# Designing a minibinder against a phage integrase

The target is a phage integrase family protein from Actinomycetes, possibly a single domain of it.

Target sequence: MLAPSEVDALRAALRTHRDRAMLEAMLLGGLRRCEVLGLRLADADAGQRRLFVAEGKGGRQRIVPVSARFFASLGKYLDQERPPSATTERVFVVLKGPRRGAPLSAAGVDEIFDGARLGRT

Starting minibinder sequence: MKKEIIKILKKLLKSEDSENAYSQLMMIVTFLLQQGILTKKQFKEVKKHSKKDVKKRIKKVIKILQ

Folding the sequences together gives this model.
Amino acid sequence: MLAPSEVDALRAALRTHRDRAMLEAMLLGGLRRCEVLGLRLADADAGQRRLFVAEGKGGRQRIVPVSARFFASLGKYLDQERPPSATTERVFVVLKGPRRGAPLSAAGVDEIFDGARLGRT
Amino acid sequence: MKKEIIKILKKLLKSEDSENAYSQLMMIVTFLLQQGILTKKQFKEVKKHSKKDVKKRIKKVIKILQ
Repeated sequence: MLAPSEVDALRAALRTHRDRAMLEAMLLGGLRRCEVLGLRLADADAGQRRLFVAEGKGGRQRIVPVSARFFASLGKYLDQERPPSATTERVFVVLKGPRRGAPLSAAGVDEIFDGARLGRT
Repeated sequence: MKKEIIKILKKLLKSEDSENAYSQLMMIVTFLLQQGILTKKQFKEVKKHSKKDVKKRIKKVIKILQ
């Protein structure tokens, strides 16, 4: 588990509120990348600071408490970055290019965090 | 569902934690937009108020839903 100062450094390297929220969900909430990508708008409860994370088959969910930091980043992302034209139920969407508003892919997430961590591309 | 959302929004007006109220509001309005309950035009009208004016945004959403 990373120290709070190490989380802050990784967060500062990210340029969008979307990416900061995804990092916070993974590092502070313990979500896997596929779980972050699969999050739907109905699965996030900002009032109780919880996420309902799907367990795969059977339709079961686990409840994951997440930090206030995640919901602060999420709110800014929804307000300032998520395209209003996006029709998907998925929380995290593409912000630039011809697929703007479409669900974010696993490869897209790997690219974001490899660049921030390794200082490349 | 509108009645329950209006109840939640009225409670948010009284919240002393404005950052949490802002985040809850943005989740609510994004969900309502995705469900088709708010139009894109109504969503933009709510956002014309500054994010520092969270209470004005909340009041606008309540009026739209009533």

All structures and binding effects described here are computational predictions, not measurements.

## The face of the binder's second helix

Step 1 makes Asn20→Trp/Ser23→Met/Gln34→Lys in the binder. Asn20 and Ser23 hydrogen-bond to the target backbone at Ala46 and Phe71, respectively, while Gln34 rests against target Leu41, Thr88 and Glu89. The variant ranks far lower than the parent sequence, the best design so far, which is therefore kept. No reliable binding pose emerges. Replacing small hydrogen-bonding side chains with bulky ones may be responsible, but the substitutions cannot be judged separately.

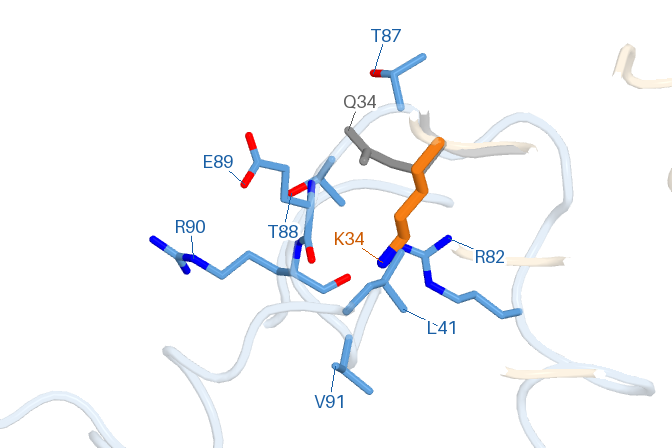
Gln34→Lys overlaid on the earlier pose near target Leu41, Thr88 and Glu89, with the old side chain gray, the new one orange and target residues blue. Throughout, dashed lines are the polar contacts of just the one model drawn; the description keeps to bonds found in a majority of the models.

Step 2 tries Met26→Thr/Thr30→Leu. Met26 lies against target Gly75, Leu78 and Asp79, and Thr30, a helical turn away, against Leu41, Leu78 and Arg82. The pair is expected to hurt badly, and the complex cannot be modelled with confidence. Shrinking one side chain while enlarging its neighbor may spoil the fit around Leu78.

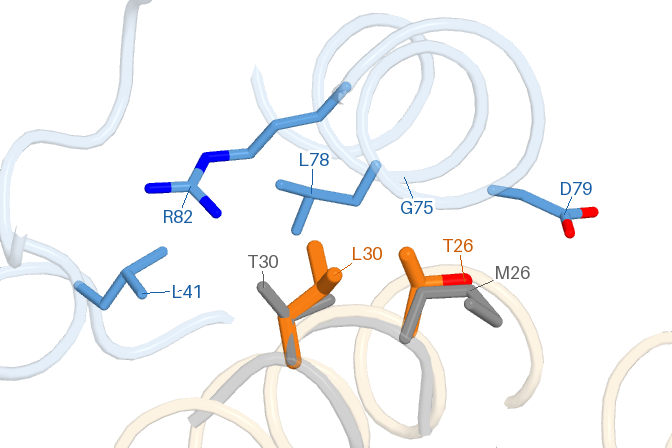
Met26→Thr/Thr30→Leu overlaid on the earlier pose, with target Leu41, Leu78 and Asp79.

In step 3, Glu19→Tyr/Tyr22→Phe alters a residue touching target Ala72 and another that covers Gly75, Lys76 and Asp79, hydrogen-bonding to the last. This variant underperforms in silico, and its placement is uncertain. Phenylalanine lacks the hydroxyl needed for that bond, a plausible cost, though the new ring at position 19 could also matter.

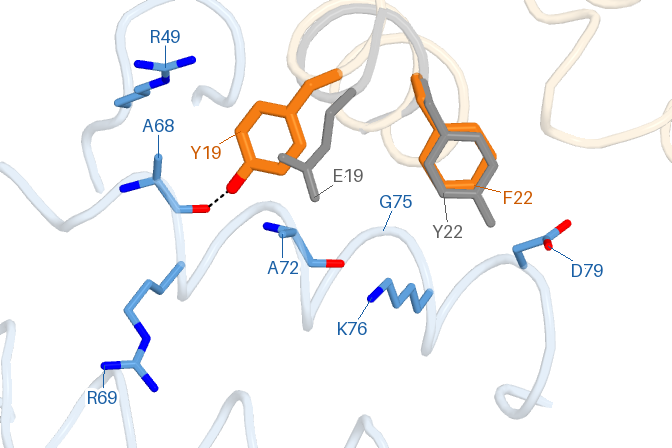
Glu19→Tyr/Tyr22→Phe beside target Ala72, Gly75, Lys76 and Asp79.

Step 4 combines Gln24→Ser/Gln34→Asp. The first glutamine contacts target Ala46 and Gly47; the second, Leu41, Thr88 and Glu89. The design ranks lower, without a dependable pose. Serine may be too short to reach its loop, or aspartate may be repelled by Glu89.

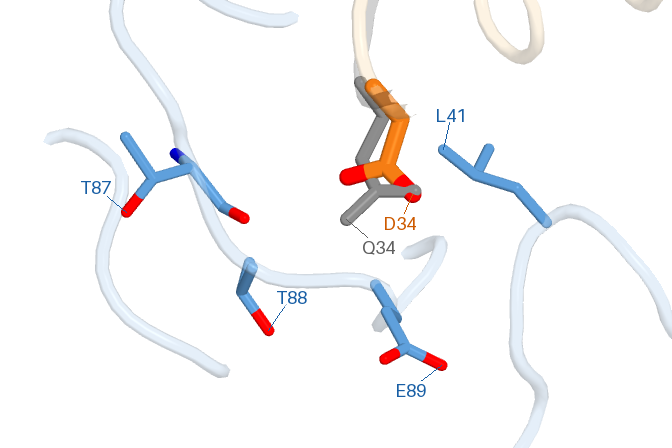
Gln34→Asp overlaid on the earlier pose, near target Leu41, Thr88 and Glu89.

Step 5 changes only the residue facing target Ala46 and Gly47, with Gln24→Val. The substitution is expected to reduce affinity sharply, and no trustworthy complex results. Like serine, valine is shorter than glutamine, which suggests that this loop calls for a long side chain with a polar tip.

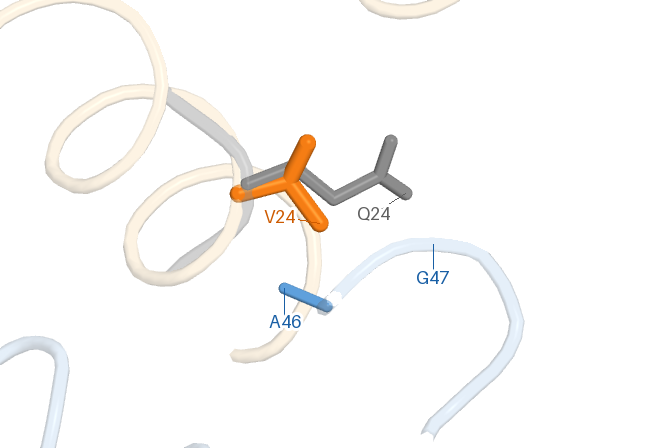
Gln24→Val overlaid on the earlier pose, next to target Ala46 and Gly47.

Step 6, Met26→His, replaces the side chain lying over target Gly75, Leu78 and Asp79. The modelled interface deteriorates severely, leaving no convincing pose. A rigid, polar ring probably cannot follow the target helix as flexible methionine does.

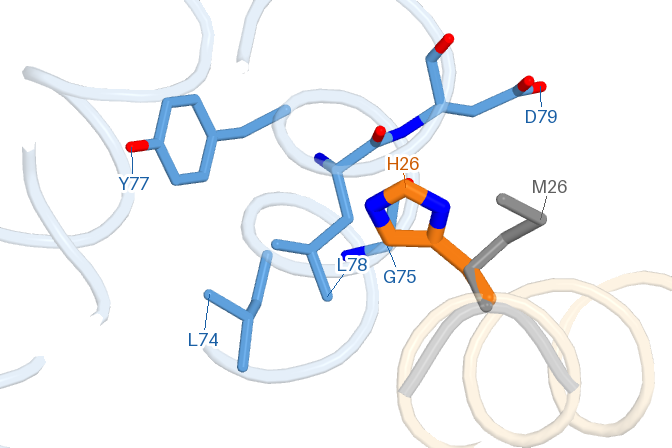
Met26→His overlaid on the earlier pose, against target Gly75, Leu78 and Asp79.

Step 7 makes Gln34→Val, where glutamine meets target Leu41, Thr88 and Glu89. The variant ranks far higher and becomes the parent sequence. Valine keeps the contacts with Leu41 and Glu89, and the binder's neighboring Gln35 gains a hydrogen bond to Glu89. A compact, nonpolar side chain likely suits Leu41 while leaving room for that bond.

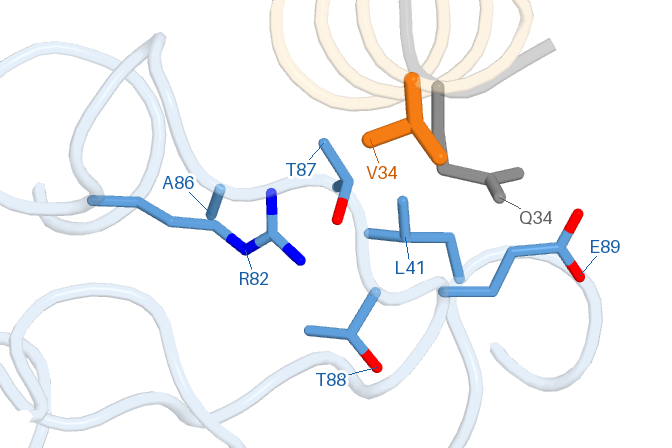
Gln34→Val among target Leu41, Thr88 and Glu89.

## Around target Asp79 and its neighboring surfaces

Step 8 introduces Glu19→Ala/Phe43→Tyr/Arg57→His. In the binder, Glu19 touches target Ala72, Phe43 in the third helix leans on Pro84, and Arg57 in the fourth forms a salt bridge with Asp79. The combination underperforms by a wide margin in silico and yields no credible pose. Histidine is shorter than arginine and mostly uncharged, so loss of the salt bridge is one candidate explanation.

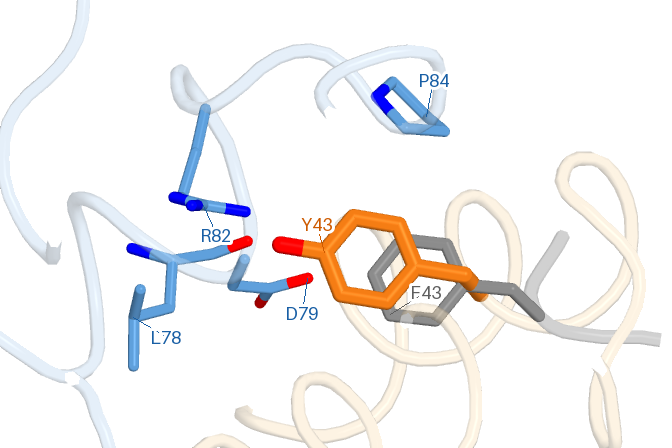
Phe43→Tyr overlaid on the earlier pose, near target Arg82 and Pro84.

Step 9 tests Leu32→Ala/Lys51→Pro. Leu32 has no lasting contact with the target, and Lys51, in a binder loop, only grazes Asp79 and Gln80. The pair is expected to help, and both substitutions are carried forward. Ala32 remains out of contact, Pro51 just brushes Asp79, and binder Met26 picks up packing against Gly75. These contacts explain little; proline may stiffen the loop, but neither change is tested alone.

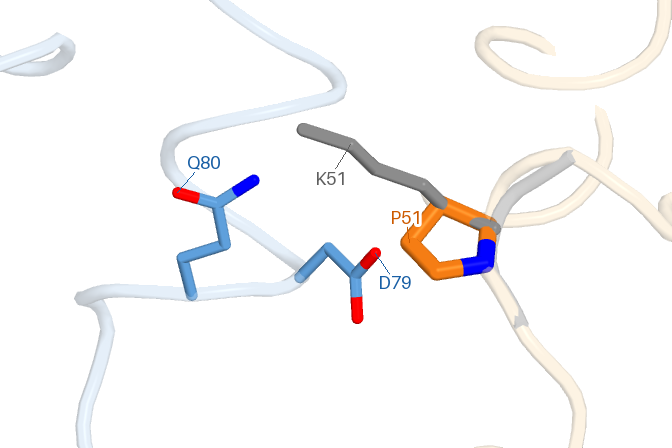
Lys51→Pro beside target Asp79 and Gln80.

Step 10 applies Asn20→Asp/Met27→Ile/Lys40→Asp. Asn20 hydrogen-bonds to the backbone of target Ala46, Met27 fills a hydrophobic patch of Leu41, Ala44, Leu74 and Leu78, and Lys40 contacts Pro84. The result ranks lower. Both aspartates make only glancing contact. Ile27 keeps Leu74 and Leu78 and adds Phe71 but loses Leu41 and Ala44, although binder Phe31 now reaches Leu41. The cost may be spread across these positions.

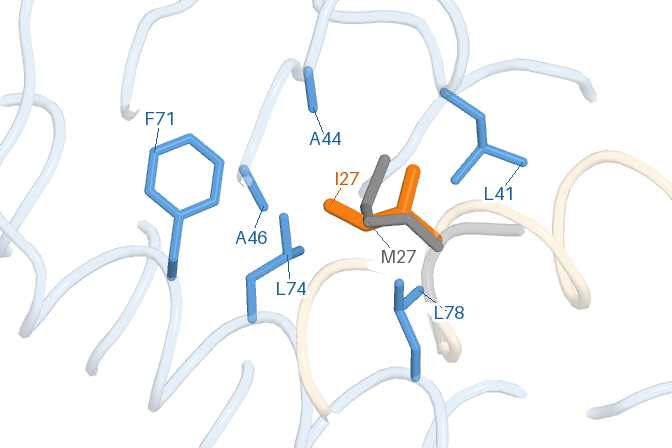
Met27→Ile among target Leu41, Ala44, Phe71, Leu74 and Leu78.

## The target loop from Pro84 to Glu89 and the adjoining helix

Step 11, Gln35→Lys, replaces the hydrogen-bond partner of target Glu89. The ranking is essentially unchanged, and the parent sequence stays. Lysine forms a salt bridge with Glu89, which apparently is worth about as much as the neutral bond, perhaps because water competes for both charges.

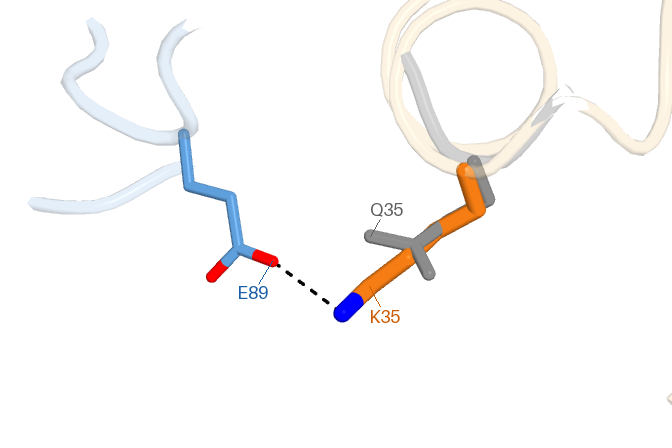
Gln35→Lys facing target Glu89.

Step 12 makes Leu33→Glu/Arg57→Tyr. Leu33 sits against target Pro84, and Arg57 pairs with Asp79. A large drop in affinity is predicted, with no well-defined pose. The variant puts a charge beside a nonpolar ring and removes another from beside an acid; either could be costly.

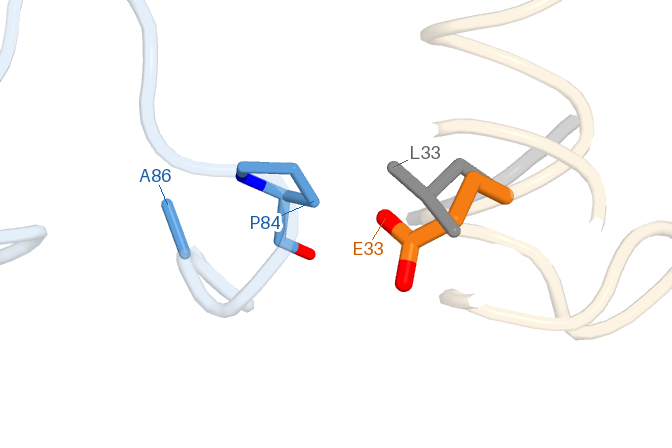
Leu33→Glu overlaid on the earlier pose, near target Pro84 and Ala86.

In step 13, Val34→Asp/Arg57→Asn changes the contact with target Leu41 and Glu89 together with the salt bridge to Asp79. The design ranks far lower and cannot be placed reliably. Aspartate seems ill-suited to a hydrophobic and an acidic neighbor, while asparagine offers Asp79 no countercharge.

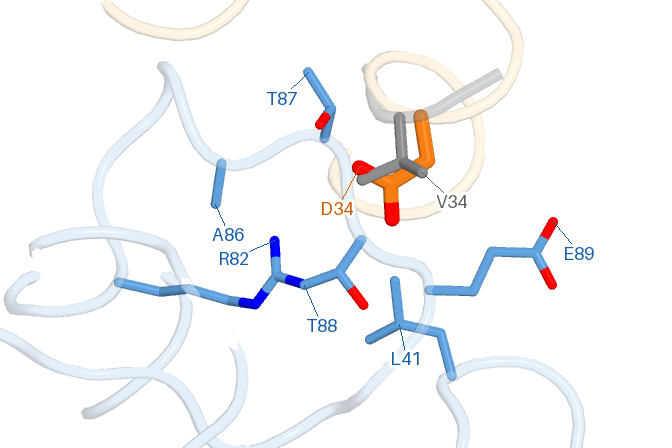
Val34→Asp overlaid on the earlier pose, near target Leu41 and Glu89.

Step 14 tries Met26→Ile on the side chain covering target Gly75, Leu78 and Asp79. The modelled interface deteriorates greatly. Isoleucine touches the same residues, and binder Lys47 gains packing on Asp79, but binder Tyr22, Ser23 and Met27 lose their packing against Lys76, Phe71 and Leu41, respectively. Branching near the backbone may displace the helix. Taken with threonine and histidine, this suggests that position 26 needs a slender, flexible chain, and that hydrophobicity alone is not enough.

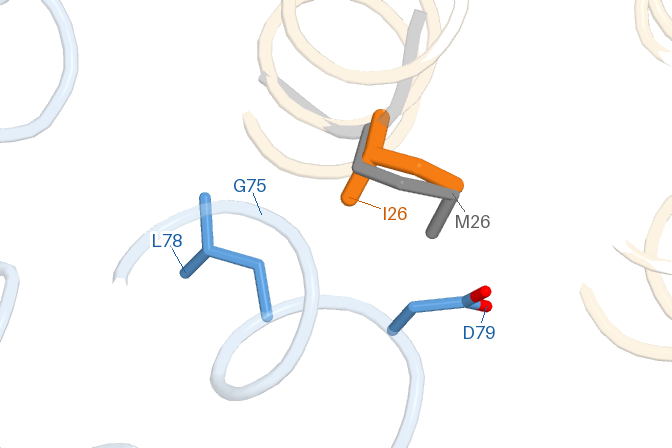
Met26→Ile against target Gly75, Leu78 and Asp79.

Step 15, Lys40→Glu, reverses the charge of a residue touching target Pro84. The variant performs about the same in silico and is not adopted. Glutamate contacts Pro84 and Ser85, both uncharged, so the sign of the charge probably matters little here.

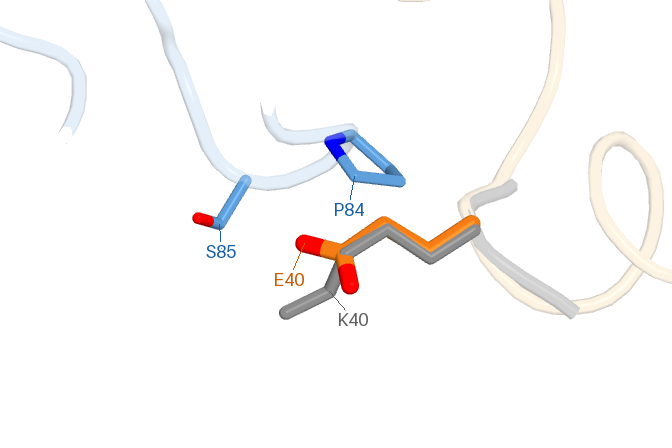
Lys40→Glu beside target Pro84 and Ser85.

Step 16 tests Arg57→Asn alone, at the salt bridge with target Asp79. It is expected to hurt severely, and no reliable pose is found. This substitution could by itself account for step 13. Histidine, tyrosine and asparagine all lack arginine's long, positively charged side chain, which points to the salt bridge as an anchor.

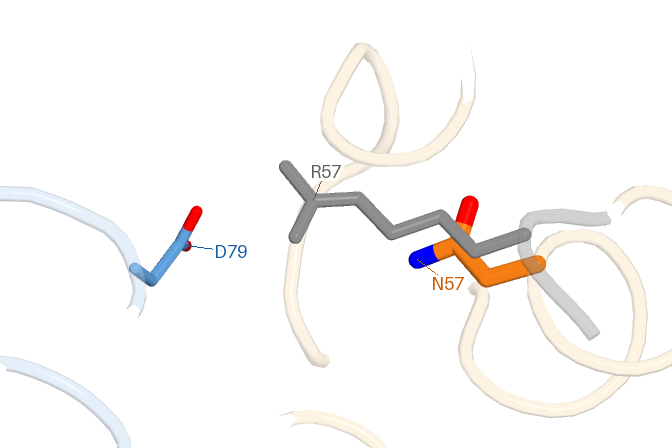
Arg57→Asn facing target Asp79.

## Between the Ala46 loop and the Leu41 patch

Step 17 makes Asn20→Ala/Ser23→Thr/Met27→Leu. Asn20 bonds to the backbone of target Ala46, Ser23 touches Phe71 and bonds to its backbone, and Met27 contacts Leu41, Ala44, Leu74 and Leu78. The set is expected to enhance affinity and becomes the parent sequence.

Thr23 keeps the Phe71 bond and also packs against Ala46, Leu74 and Gly75. Leu27 retains its patch except Leu41. Ala20 hardly meets the target, but binder Gln24 takes over the Ala46 hydrogen bond, and Lys40 reaches Ser85. Binder Tyr22, Gln24 and Met26 lose packing with Lys76, Gly47 and Gly75, respectively. Threonine's extra methyl may fill a gap, though the credit belongs to the set.

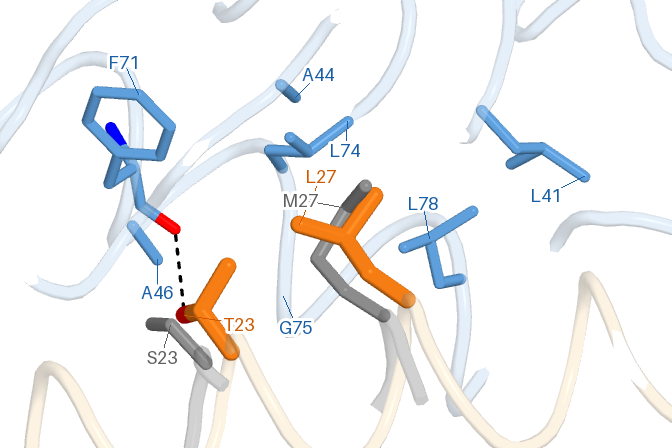
Ser23→Thr/Met27→Leu against target Ala44, Ala46, Phe71, Leu74 and Leu78.

Step 18 applies Ala20→Asn/Thr23→Ser/Val34→Glu. Ala20 skims target Ala46 and Gly47, Thr23 nestles among Ala46, Phe71, Leu74 and Gly75, and Val34 now lies against Thr87, Thr88 and Glu89. The variant underperforms in silico. Asn20 reclaims the Ala46 bond as Gln24 loses it, Ser23 contacts only Phe71, and Glu34 touches Leu41, Thr87 and Thr88 but not Glu89. Some peripheral packing returns, apparently too little to offset the smaller footprint at 23 or the acid near Glu89.

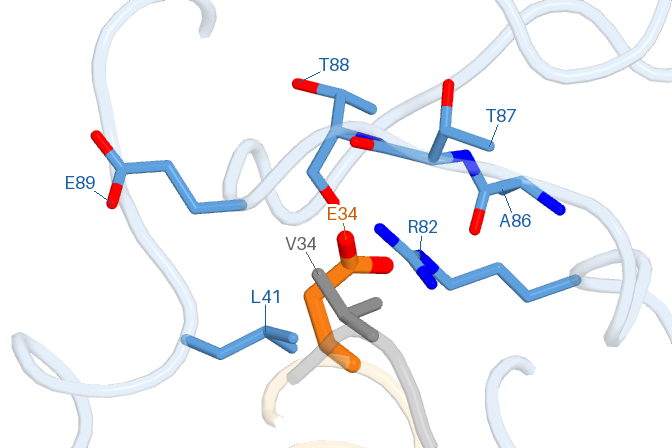
Val34→Glu among target Leu41, Thr87, Thr88 and Glu89.

Step 19 tries Ala20→Trp/Thr30→Ile. Ala20 lies at the fringe of target Ala46 and Gly47, while Thr30 contacts Leu41 and Arg82. The design ranks far lower, with no dependable pose. Crowding is a possible cause: tryptophan at 20 and a larger side chain at 30 each appeared in an earlier low-ranking variant, though never alone.

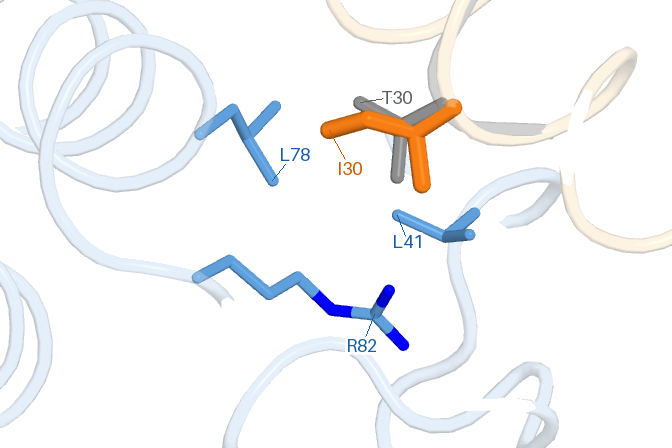
Thr30→Ile overlaid on the earlier pose, near target Leu41, Leu78 and Arg82.

## What the target favors

The best design is that of step 17, carrying Asn20→Ala/Ser23→Thr/Met27→Leu/Leu32→Ala/Gln34→Val/Lys51→Pro. It ranks far higher than the start, and its interface is predicted with confidence.

Final sequence: MKKEIIKILKKLLKSEDSEAAYTQLMLIVTFALVQGILTKKQFKEVKKHSPKDVKKRIKKVIKILQ

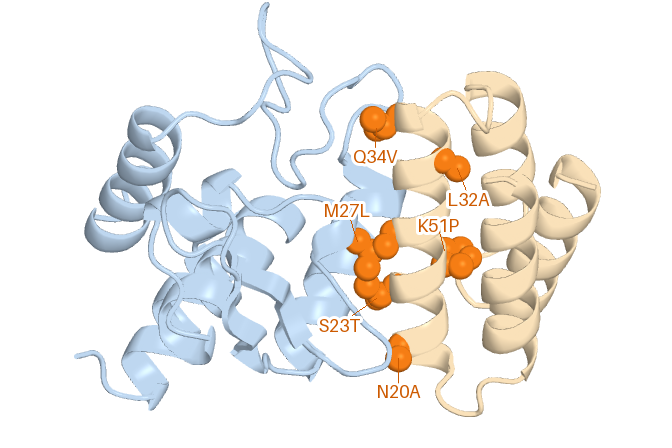
The final complex, with the target pale blue, the binder pale orange and side chains that differ from the start shown as orange spheres.

The predictions favor a binder helix fitted closely to the target's hydrophobic surface. Single substitutions support flexible Met26 over target Leu78, long, polar Gln24 at the Ala46 loop, and compact Val34 beside Thr87 to Glu89. Combined substitutions suggest Thr23 at Phe71, leucine at 27 against Ala44, Leu74 and Leu78, and a small residue at 30 between Leu41 and Arg82.

They also favor surrounding target Asp79 with polar partners: above all binder Arg57, along with Tyr22 and Lys47. At the edges of the model, binder Leu33 and Phe43 cover Pro84, and Asp17 pairs with Arg49. Position 35 accepts glutamine or lysine, and position 40 lysine or glutamate.

The predictions argue most clearly against replacing Arg57, putting a branched side chain or a ring at 26, or shortening 24 to valine. With less certainty, they also disfavor an acid at 34, tryptophan at 20, extra bulk at 30 and removal of the Tyr22 hydroxyl.